# Tuning an antibody against a DUF4351 protein

The target is a DUF4351 domain-containing protein from Rosistilla oblonga, possibly just one domain of it. The binding site is largely helical, with some loop residues, and the binder is an antibody Fv.

Target sequence: MPTIAEEWKEEGRQEGRQEGRQEGAMIGQVLAYQQFLGRPTSGEEALLAMESGELRALFQQLDAEFRKLRR

Starting design: VH: EVQLVESGGGLVQPGGSLRLSCAASGFTVSDRSIHWVRQAPGKGLEWVASIRASVGSTYYADSVKGRFTISADTSKNTAYLQMNSLRAEDTAVYYCARQGDSDSGGGFYYWGQGTLVTVSS VL: DIQMTQSPSSLSASVGDRVTITCRASQSNVIGLAWYQQKPGKAPKLLIYSFSNLASGVPSRFSGSRSGTDFTLTISSLQPEDFATYYCQQLGITLLRTFGQGTKVEIK

This is the structural model for those sequences.
Amino acid sequence: MPTIAEEWKEEGRQEGRQEGRQEGAMIGQVLAYQQFLGRPTSGEEALLAMESGELRALFQQLDAEFRKLRR
Amino acid sequence: EVQLVESGGGLVQPGGSLRLSCAASGFTVSDRSIHWVRQAPGKGLEWVASIRASVGSTYYADSVKGRFTISADTSKNTAYLQMNSLRAEDTAVYYCARQGDSDSGGGFYYWGQGTLVTVSS
Amino acid sequence: DIQMTQSPSSLSASVGDRVTITCRASQSNVIGLAWYQQKPGKAPKLLIYSFSNLASGVPSRFSGSRSGTDFTLTISSLQPEDFATYYCQQLGITLLRTFGQGTKVEIK
Repeated sequence: MPTIAEEWKEEGRQEGRQEGRQEGAMIGQVLAYQQFLGRPTSGEEALLAMESGELRALFQQLDAEFRKLRR
Repeated sequence: EVQLVESGGGLVQPGGSLRLSCAASGFTVSDRSIHWVRQAPGKGLEWVASIRASVGSTYYADSVKGRFTISADTSKNTAYLQMNSLRAEDTAVYYCARQGDSDSGGGFYYWGQGTLVTVSS
Repeated sequence: DIQMTQSPSSLSASVGDRVTITCRASQSNVIGLAWYQQKPGKAPKLLIYSFSNLASGVPSRFSGSRSGTDFTLTISSLQPEDFATYYCQQLGITLLRTFGQGTKVEIK
């Protein structure tokens, strides 16, 4: 039977994995947009170092450019 | 209230070393990217280095790469700039800085008061 | 690194004038652009972030714009307290940052 402390540790690991998957998905989307639009790549390491607001701003900028091309 | 306070500046000979501190309050230093920006007397601003301690990432301007090391100590809520092999052109006021709380797109809203480093024989 | 060329290096204007300061990036991969005001002996103050967003507490006479690799700070009606040096700062896709060399604004 897991202790309360063991349960809290597992909950922390689950939350960390979920946040990493969400950031990983956005990083992947940014890389794909950079490739599609012919932009230089940031590289995964730099994207991982971005604060969430910076990464979101870059994603939104690239997404807007992509949507303009589809019109 | 977010505050950044630099310390550790002073007079040092060329080839010498100095460590600057950026003491943070109002937030946890490992949660945000901390930046060093310098300004030589009568000159413009130059970005120097950054650290995001929570992910272990550091970046340096070419002018200081290999000579300066940025670090953070979460237990003291402080970032550091270790400056080695100092040159006269490193003479400057050194600021630490941080981005704003919400979607600031990389703009530095918070600045310390600066600490003067003089590299002279 | 992305080079930022800021112009003019200095200007002189009267209270009420419209003032325009320009930065040009050497490459098109700028993902963020900020403008700062600095008065002698003080740390820089953020005016504009993300190309055109006004920072908290900054008067609405300040605005920023982008056209390709050209970035513009505009002061619609210059005030006596706007005497300062202005800097642009870019954020590149690799997290490196570069400042323009500055524009000193003098009030006639």

Every structure and outcome here is computed, with binding judged from predicted interfaces and never measured. Numbering is sequential along each chain. Binder residues carry VH or VL, and all others belong to the target. Each candidate is compared with the parent sequence, the best design so far.

## Around Glu51 and Glu54

Would VH arginine 32 to serine plus VL isoleucine 31 to histidine compromise the binder's hold? VH Arg32 forms a salt bridge with Glu51, and VL Ile31 rests against Leu58. Yes, the predicted hold is far weaker, and no reliable binding position emerges. Losing either the charge pairing or the nonpolar contact could be responsible.

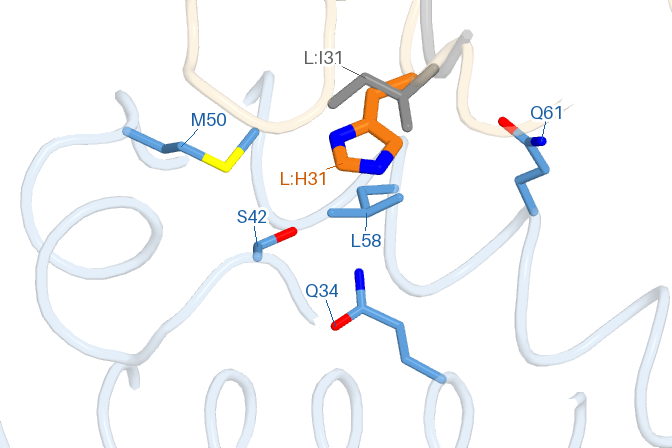
VL isoleucine 31 to histidine near Leu58 and Gln61, with the old side chain gray, the new one orange and target residues blue. These views use one predicted model apiece and draw its polar contacts as dashes; only those that persist from model to model count as bonds in the text.

Does binding rise with VH serine 33 to aspartate, VH glycine 106 to tyrosine, VL leucine 95 to isoleucine and VL arginine 97 to proline? In that order, the originals hydrogen-bond to Glu51, graze Glu54, touch Ala49 and Met50, and salt-bridge to Glu54. No, predicted binding falls sharply, leaving the complex uncertain. Adding an acid and removing a base beside glutamates plausibly hurts.

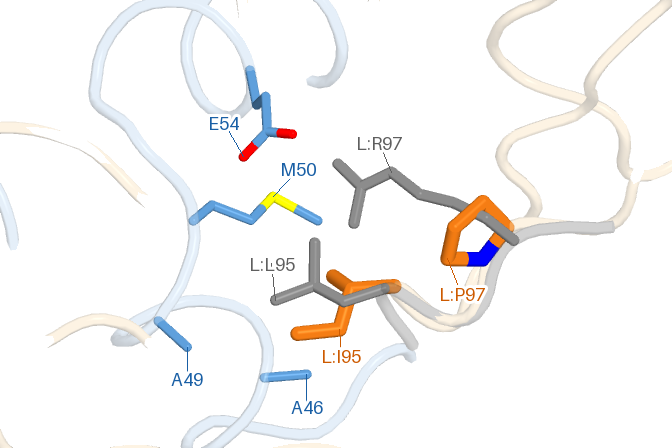
VL leucine 95 to isoleucine and arginine 97 to proline, overlaid on the parent complex near Ala49, Met50 and Glu54.

## Gln61 and the Gly53–Ala57 stretch

How would VL phenylalanine 51 to tyrosine change engagement? The original ring only brushes Gln61. Predicted engagement is essentially unchanged, so the parent sequence stays. Tyrosine gains a hydrogen bond to Gln61, which may merely replace one with water.

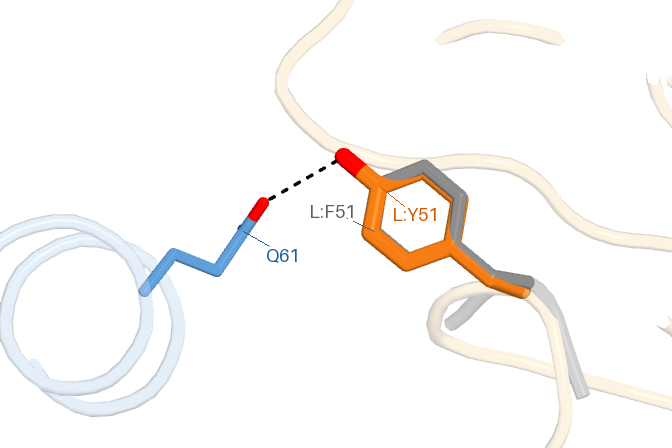
VL phenylalanine 51 to tyrosine beside Gln61.

Is binding stronger or weaker with VL leucine 91 to valine, which shortens a side chain lying against Glu54? Neither: the prediction is about equal, and leucine stays. Valine scarcely reaches Glu54, and VH Gln99 loses its hydrogen bond there, suggesting that these contacts contribute little.

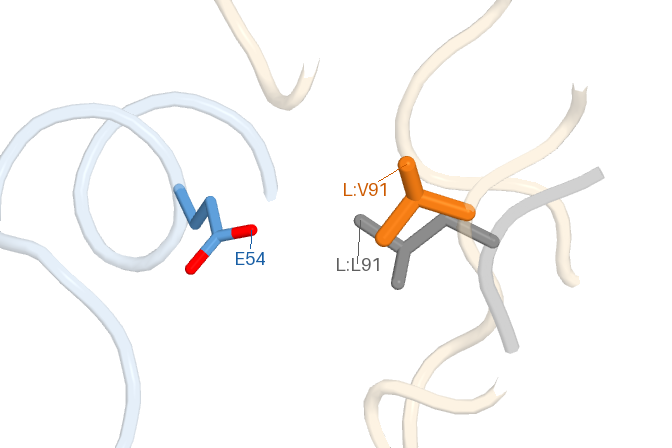
VL leucine 91 to valine beside Glu54.

Does VH aspartate 103 to asparagine make the association less stable? The aspartate just skims Gly53. No, modelled stability is about the same, and aspartate remains. Asparagine makes no consistent contact, so the charge seems unimportant in this parent.

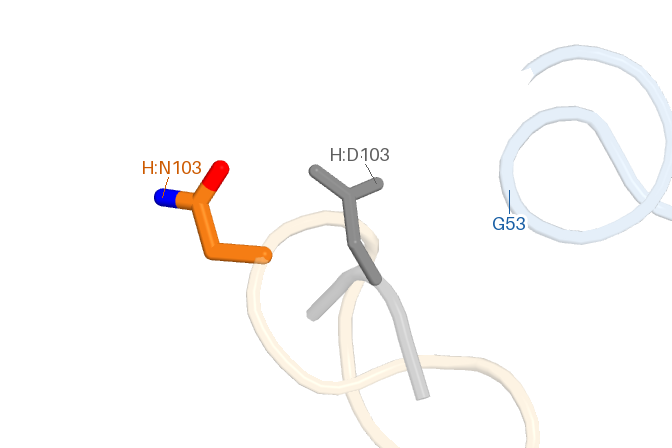
VH aspartate 103 to asparagine near Gly53.

Would VH glycine 105 to proline loosen the hold? This CDR-H3 glycine has no persistent target contact. Unlikely; the hold is predicted to tighten, and the candidate becomes the parent sequence. Proline settles against Glu54 and Ala57, while VH Gln99 gains a hydrogen bond to Glu51 and VH Ser33 loses one. The ring probably helps by adding contact surface and stiffening a glycine-rich loop.

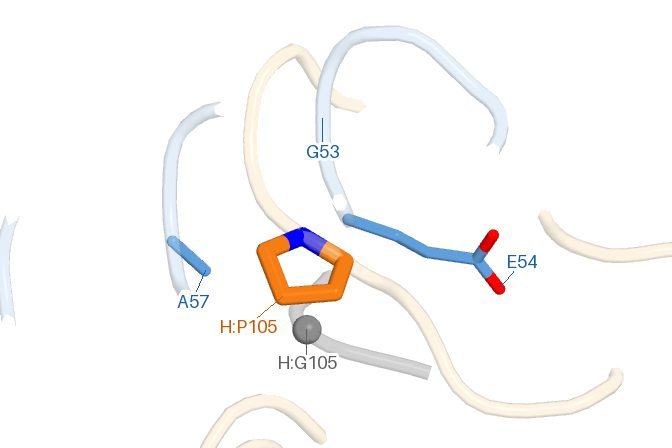
VH glycine 105 to proline beside Gly53, Glu54 and Ala57.

## The Ala46–Met50 patch and its neighbors

Does binding rise after VL leucine 95 to arginine? The leucine sits against Ala46, Ala49 and Met50. No, predicted binding drops steeply, with no dependable docking arrangement. A long, charged side chain probably fits this nonpolar patch poorly, even on an acidic target.

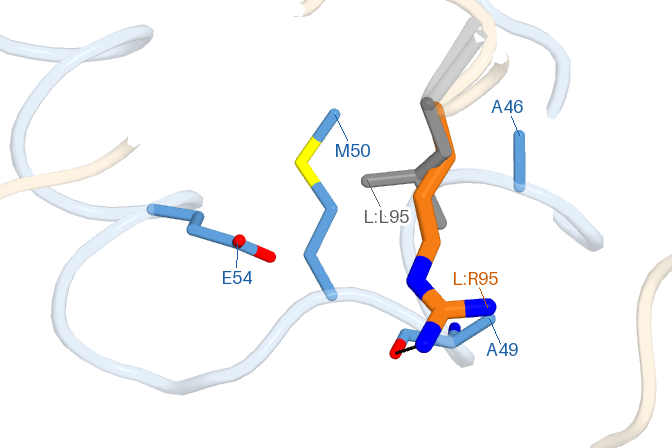
VL leucine 95 to arginine near Ala46, Ala49, Met50 and Glu54.

How would VH arginine 32 to serine, VH tyrosine 59 to proline, VL phenylalanine 51 to tyrosine and VL isoleucine 93 to leucine change engagement? The originals respectively pair with Glu51, touch Ala49, brush Gln61, and contact Pro40 while backbone-bonding to Ser42. Predicted engagement weakens greatly, and the binder cannot be placed with confidence. Removing VH Arg32 is again a suspect, though proline could also distort the strand at VH 59.

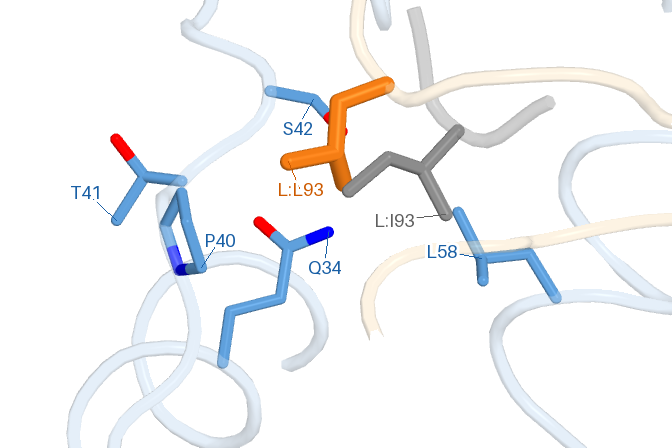
VL isoleucine 93 to leucine near Pro40, Thr41 and Ser42.

Is binding stronger or weaker with VH arginine 52 to threonine, VH valine 55 to tyrosine, VH serine 57 to tyrosine and VL valine 30 to threonine? VH Arg52 bonds to the Met50 backbone and touches Glu51, VH Val55 meets Ala49, VH Ser57 grazes it, and VL Val30 backbone-bonds to Gln61. Much weaker, by prediction, with no convincing complex. The tyrosines may crowd Ala49, and threonine lacks arginine's reach.

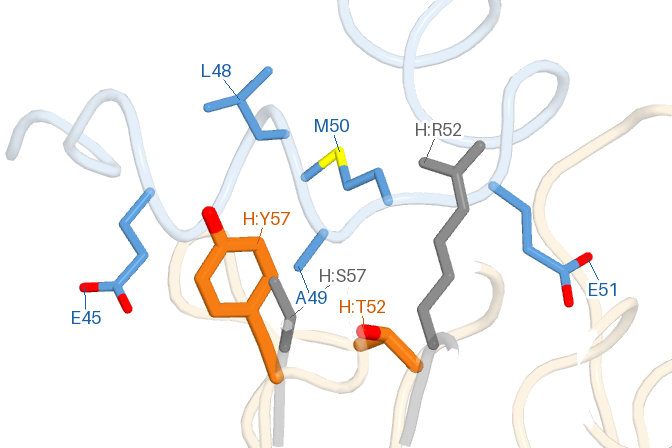
VH arginine 52 to threonine and serine 57 to tyrosine near Ala49, Met50 and Glu51.

Do VH glutamine 99 to leucine and VL leucine 95 to asparagine destabilize the association? The glutamine hydrogen-bonds to Glu51 and Glu54, while the leucine covers Ala46, Ala49 and Met50. No, the modelled association becomes more stable, and both substitutions carry forward. VH Leu99 lies against both glutamates, whose carbon stems offer nonpolar surface, and VL Asn95 keeps only Ala46. VH Pro105 slips off Glu54 and Ala57, so the contacts do not readily explain the gain, and neither substitution can claim it alone.

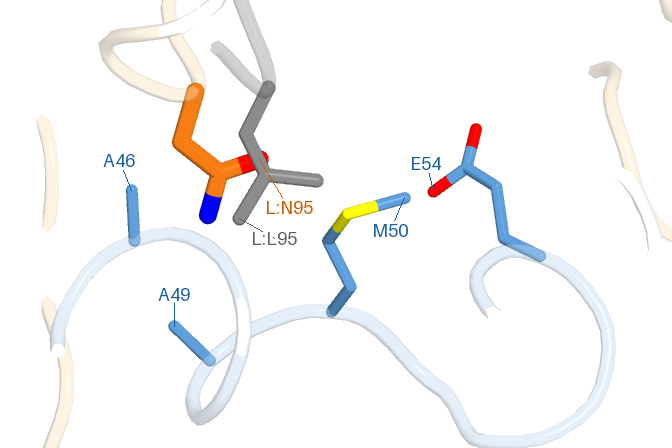
VL leucine 95 to asparagine near Ala46, Ala49 and Met50.

Would VH tyrosine 59 to leucine, VH glycine 106 to leucine, VL phenylalanine 51 to leucine and VL threonine 94 to valine compromise the hold? The originals respectively touch Ala49, graze Glu54, rest on Gln61 and skim Ala46. Yes, the predicted hold is far weaker. The binder shifts: VH Leu59 meets Glu45, Ala46 and Ala49, VH Leu106 presses on Glu54, and VL Leu51 loses Gln61. Added bulk at VH 106 may displace the binder, so new contacts need not mean a better fit.

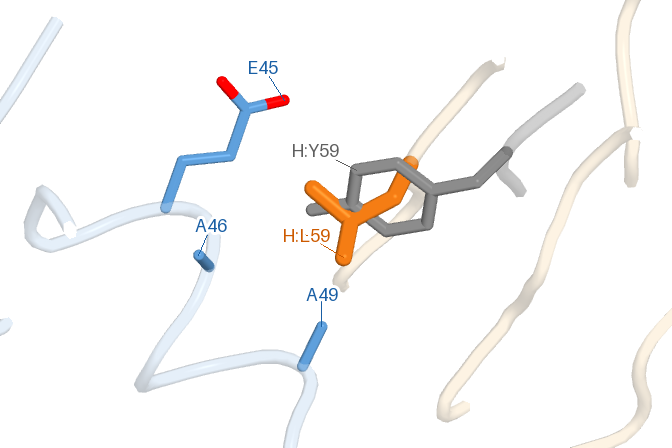
VH tyrosine 59 to leucine beside Glu45, Ala46 and Ala49.

Does binding rise after VL asparagine 95 to methionine, replacing a residue that touches Ala46? No, it is predicted to fall. Methionine reaches Met50 as well as Ala46, so lost contact is not the explanation. Together with the arginine result, this suggests that long side chains suit the position poorly.

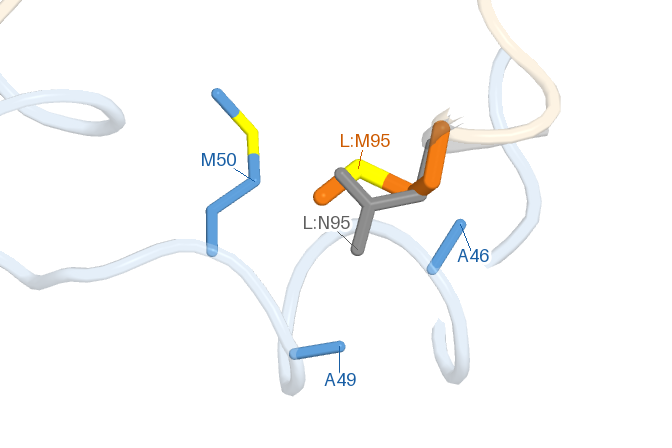
VL asparagine 95 to methionine beside Ala46, Ala49 and Met50.

## From Ser42 across to Leu58

How would VH serine 102 to glycine, VL isoleucine 31 to valine, VL leucine 91 to phenylalanine and VL isoleucine 93 to proline change engagement? The serine has no regular contact, VL Ile31 touches Leu58, VL Leu91 touches Glu54, and VL Ile93 lies along Pro40 to Ser42. Predicted engagement strengthens, making this the parent sequence.

VL Val31 now meets Ala57 and Leu58 and backbone-bonds to Gln61. VL Phe91 spans Met50 and Glu54, and VL Pro93 touches Leu58 while backbone-bonding to Ser42. VH Gly102 stays clear of the target. Better coverage of the nonpolar helix face is a plausible shared cause.

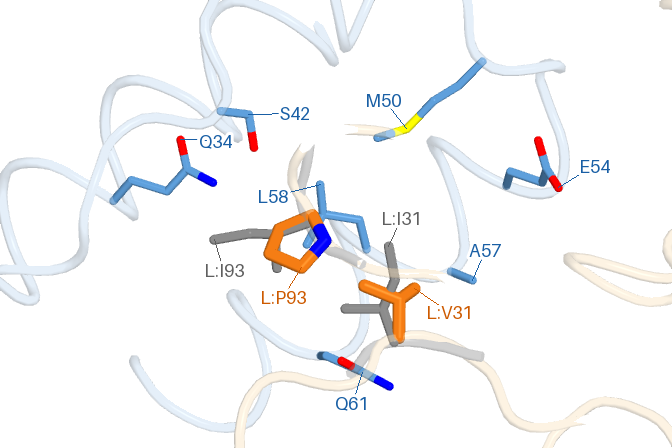
VL isoleucine 93 to proline and isoleucine 31 to valine near Ser42, Ala57, Leu58 and Gln61, with the old binder overlaid on the new complex.

Is binding stronger or weaker with VH serine 33 to threonine and VL arginine 97 to tyrosine? The serine touches and backbone-bonds to Glu51, and the arginine pairs with Glu54. Far weaker in the prediction, with no trustworthy placement. The lost salt bridge is a likely cause, but both positions have only been changed together.

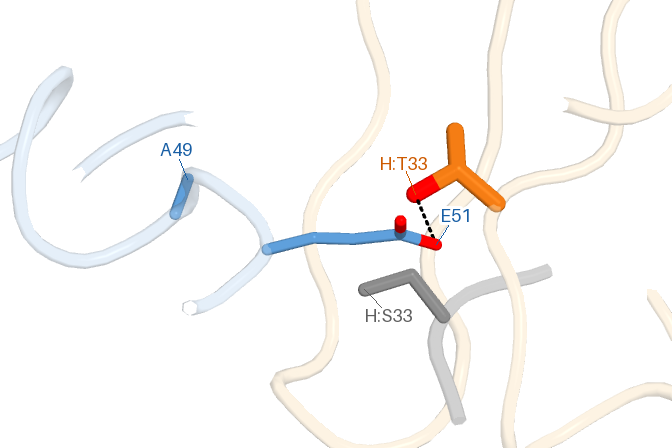
VH serine 33 to threonine near Ala49 and Glu51.

Does VH glycine 107 to alanine, at a position with no lasting target contact, make the association less stable? No, computed stability barely moves, and glycine stays. Alanine also remains off the target, and small contact changes elsewhere apparently balance out.

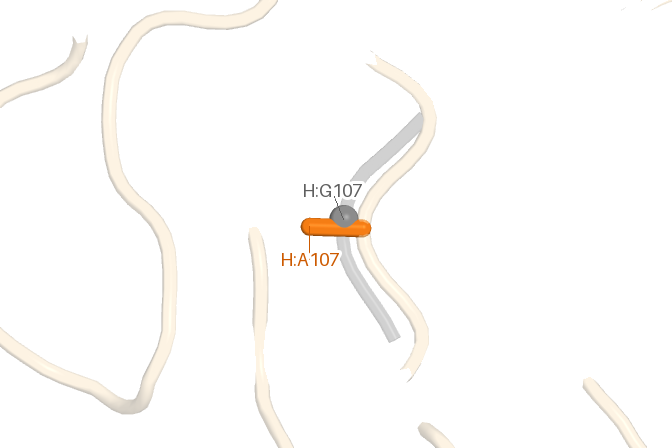
VH glycine 107 to alanine, with no target residue close enough to draw.

Would VL proline 93 to threonine compromise the hold? The proline touches Leu58 and backbone-bonds to Ser42. Yes, the hold is predicted to weaken. Threonine keeps the Ser42 bond but loses Leu58, and VL Val31 loses its bond to Gln61. Proline's ring probably supplies both nonpolar contact and a useful loop shape.

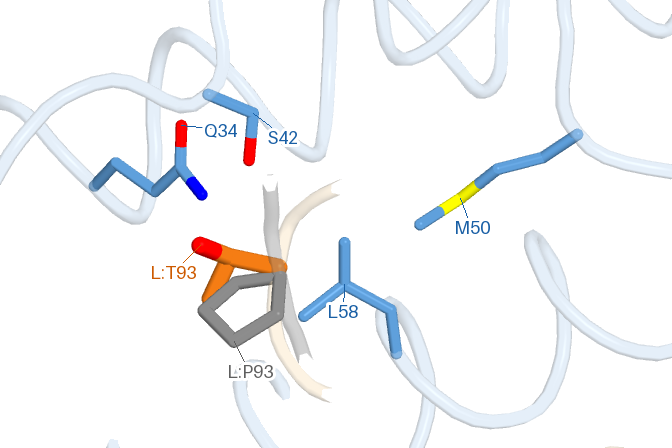
VL proline 93 to threonine near Ser42 and Leu58.

## What this target wants

The best design carries VH Leu99, Gly102 and Pro105 with VL Val31, Phe91, Pro93 and Asn95. It is predicted to bind far better than the start, with a confidently modelled interface.

Final design: VH: EVQLVESGGGLVQPGGSLRLSCAASGFTVSDRSIHWVRQAPGKGLEWVASIRASVGSTYYADSVKGRFTISADTSKNTAYLQMNSLRAEDTAVYYCARLGDGDSPGGFYYWGQGTLVTVSS VL: DIQMTQSPSSLSASVGDRVTITCRASQSNVVGLAWYQQKPGKAPKLLIYSFSNLASGVPSRFSGSRSGTDFTLTISSLQPEDFATYYCQQFGPTNLRTFGQGTKVEIK

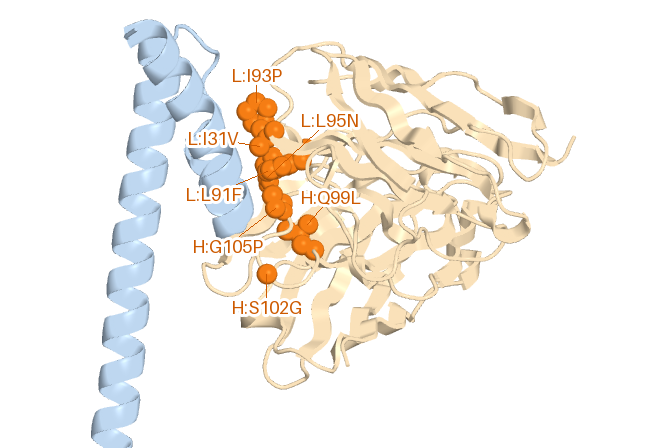
The final complex, with the target pale blue, the binder pale orange and the substituted side chains as orange spheres.

The predictions favor arginines facing the target's glutamates: VH Arg32 with Glu51, VL Arg97 with Glu54 and, in the final model, VH Arg52 with Glu23. Every candidate removing one fares far worse, though always alongside other substitutions.

They also favor close nonpolar contact along the helix. Proline has individual support at VH 105, against Glu54 and Ala57, and at VL 93, against Leu58. VH Leu99, VL Phe91 and VL Val31 are supported only in combinations. VH Tyr59 covers Glu45, Ala46 and Ala49, while backbone hydrogen bonds secure Ser42 and Gln61.

Near Ala46 and Met50, the predictions favor a compact, uncharged residue such as asparagine at VL 95, and argue against arginine or methionine. More tentatively, they discourage an acid beside Glu51 and bulk at VH 55, 57 or 106.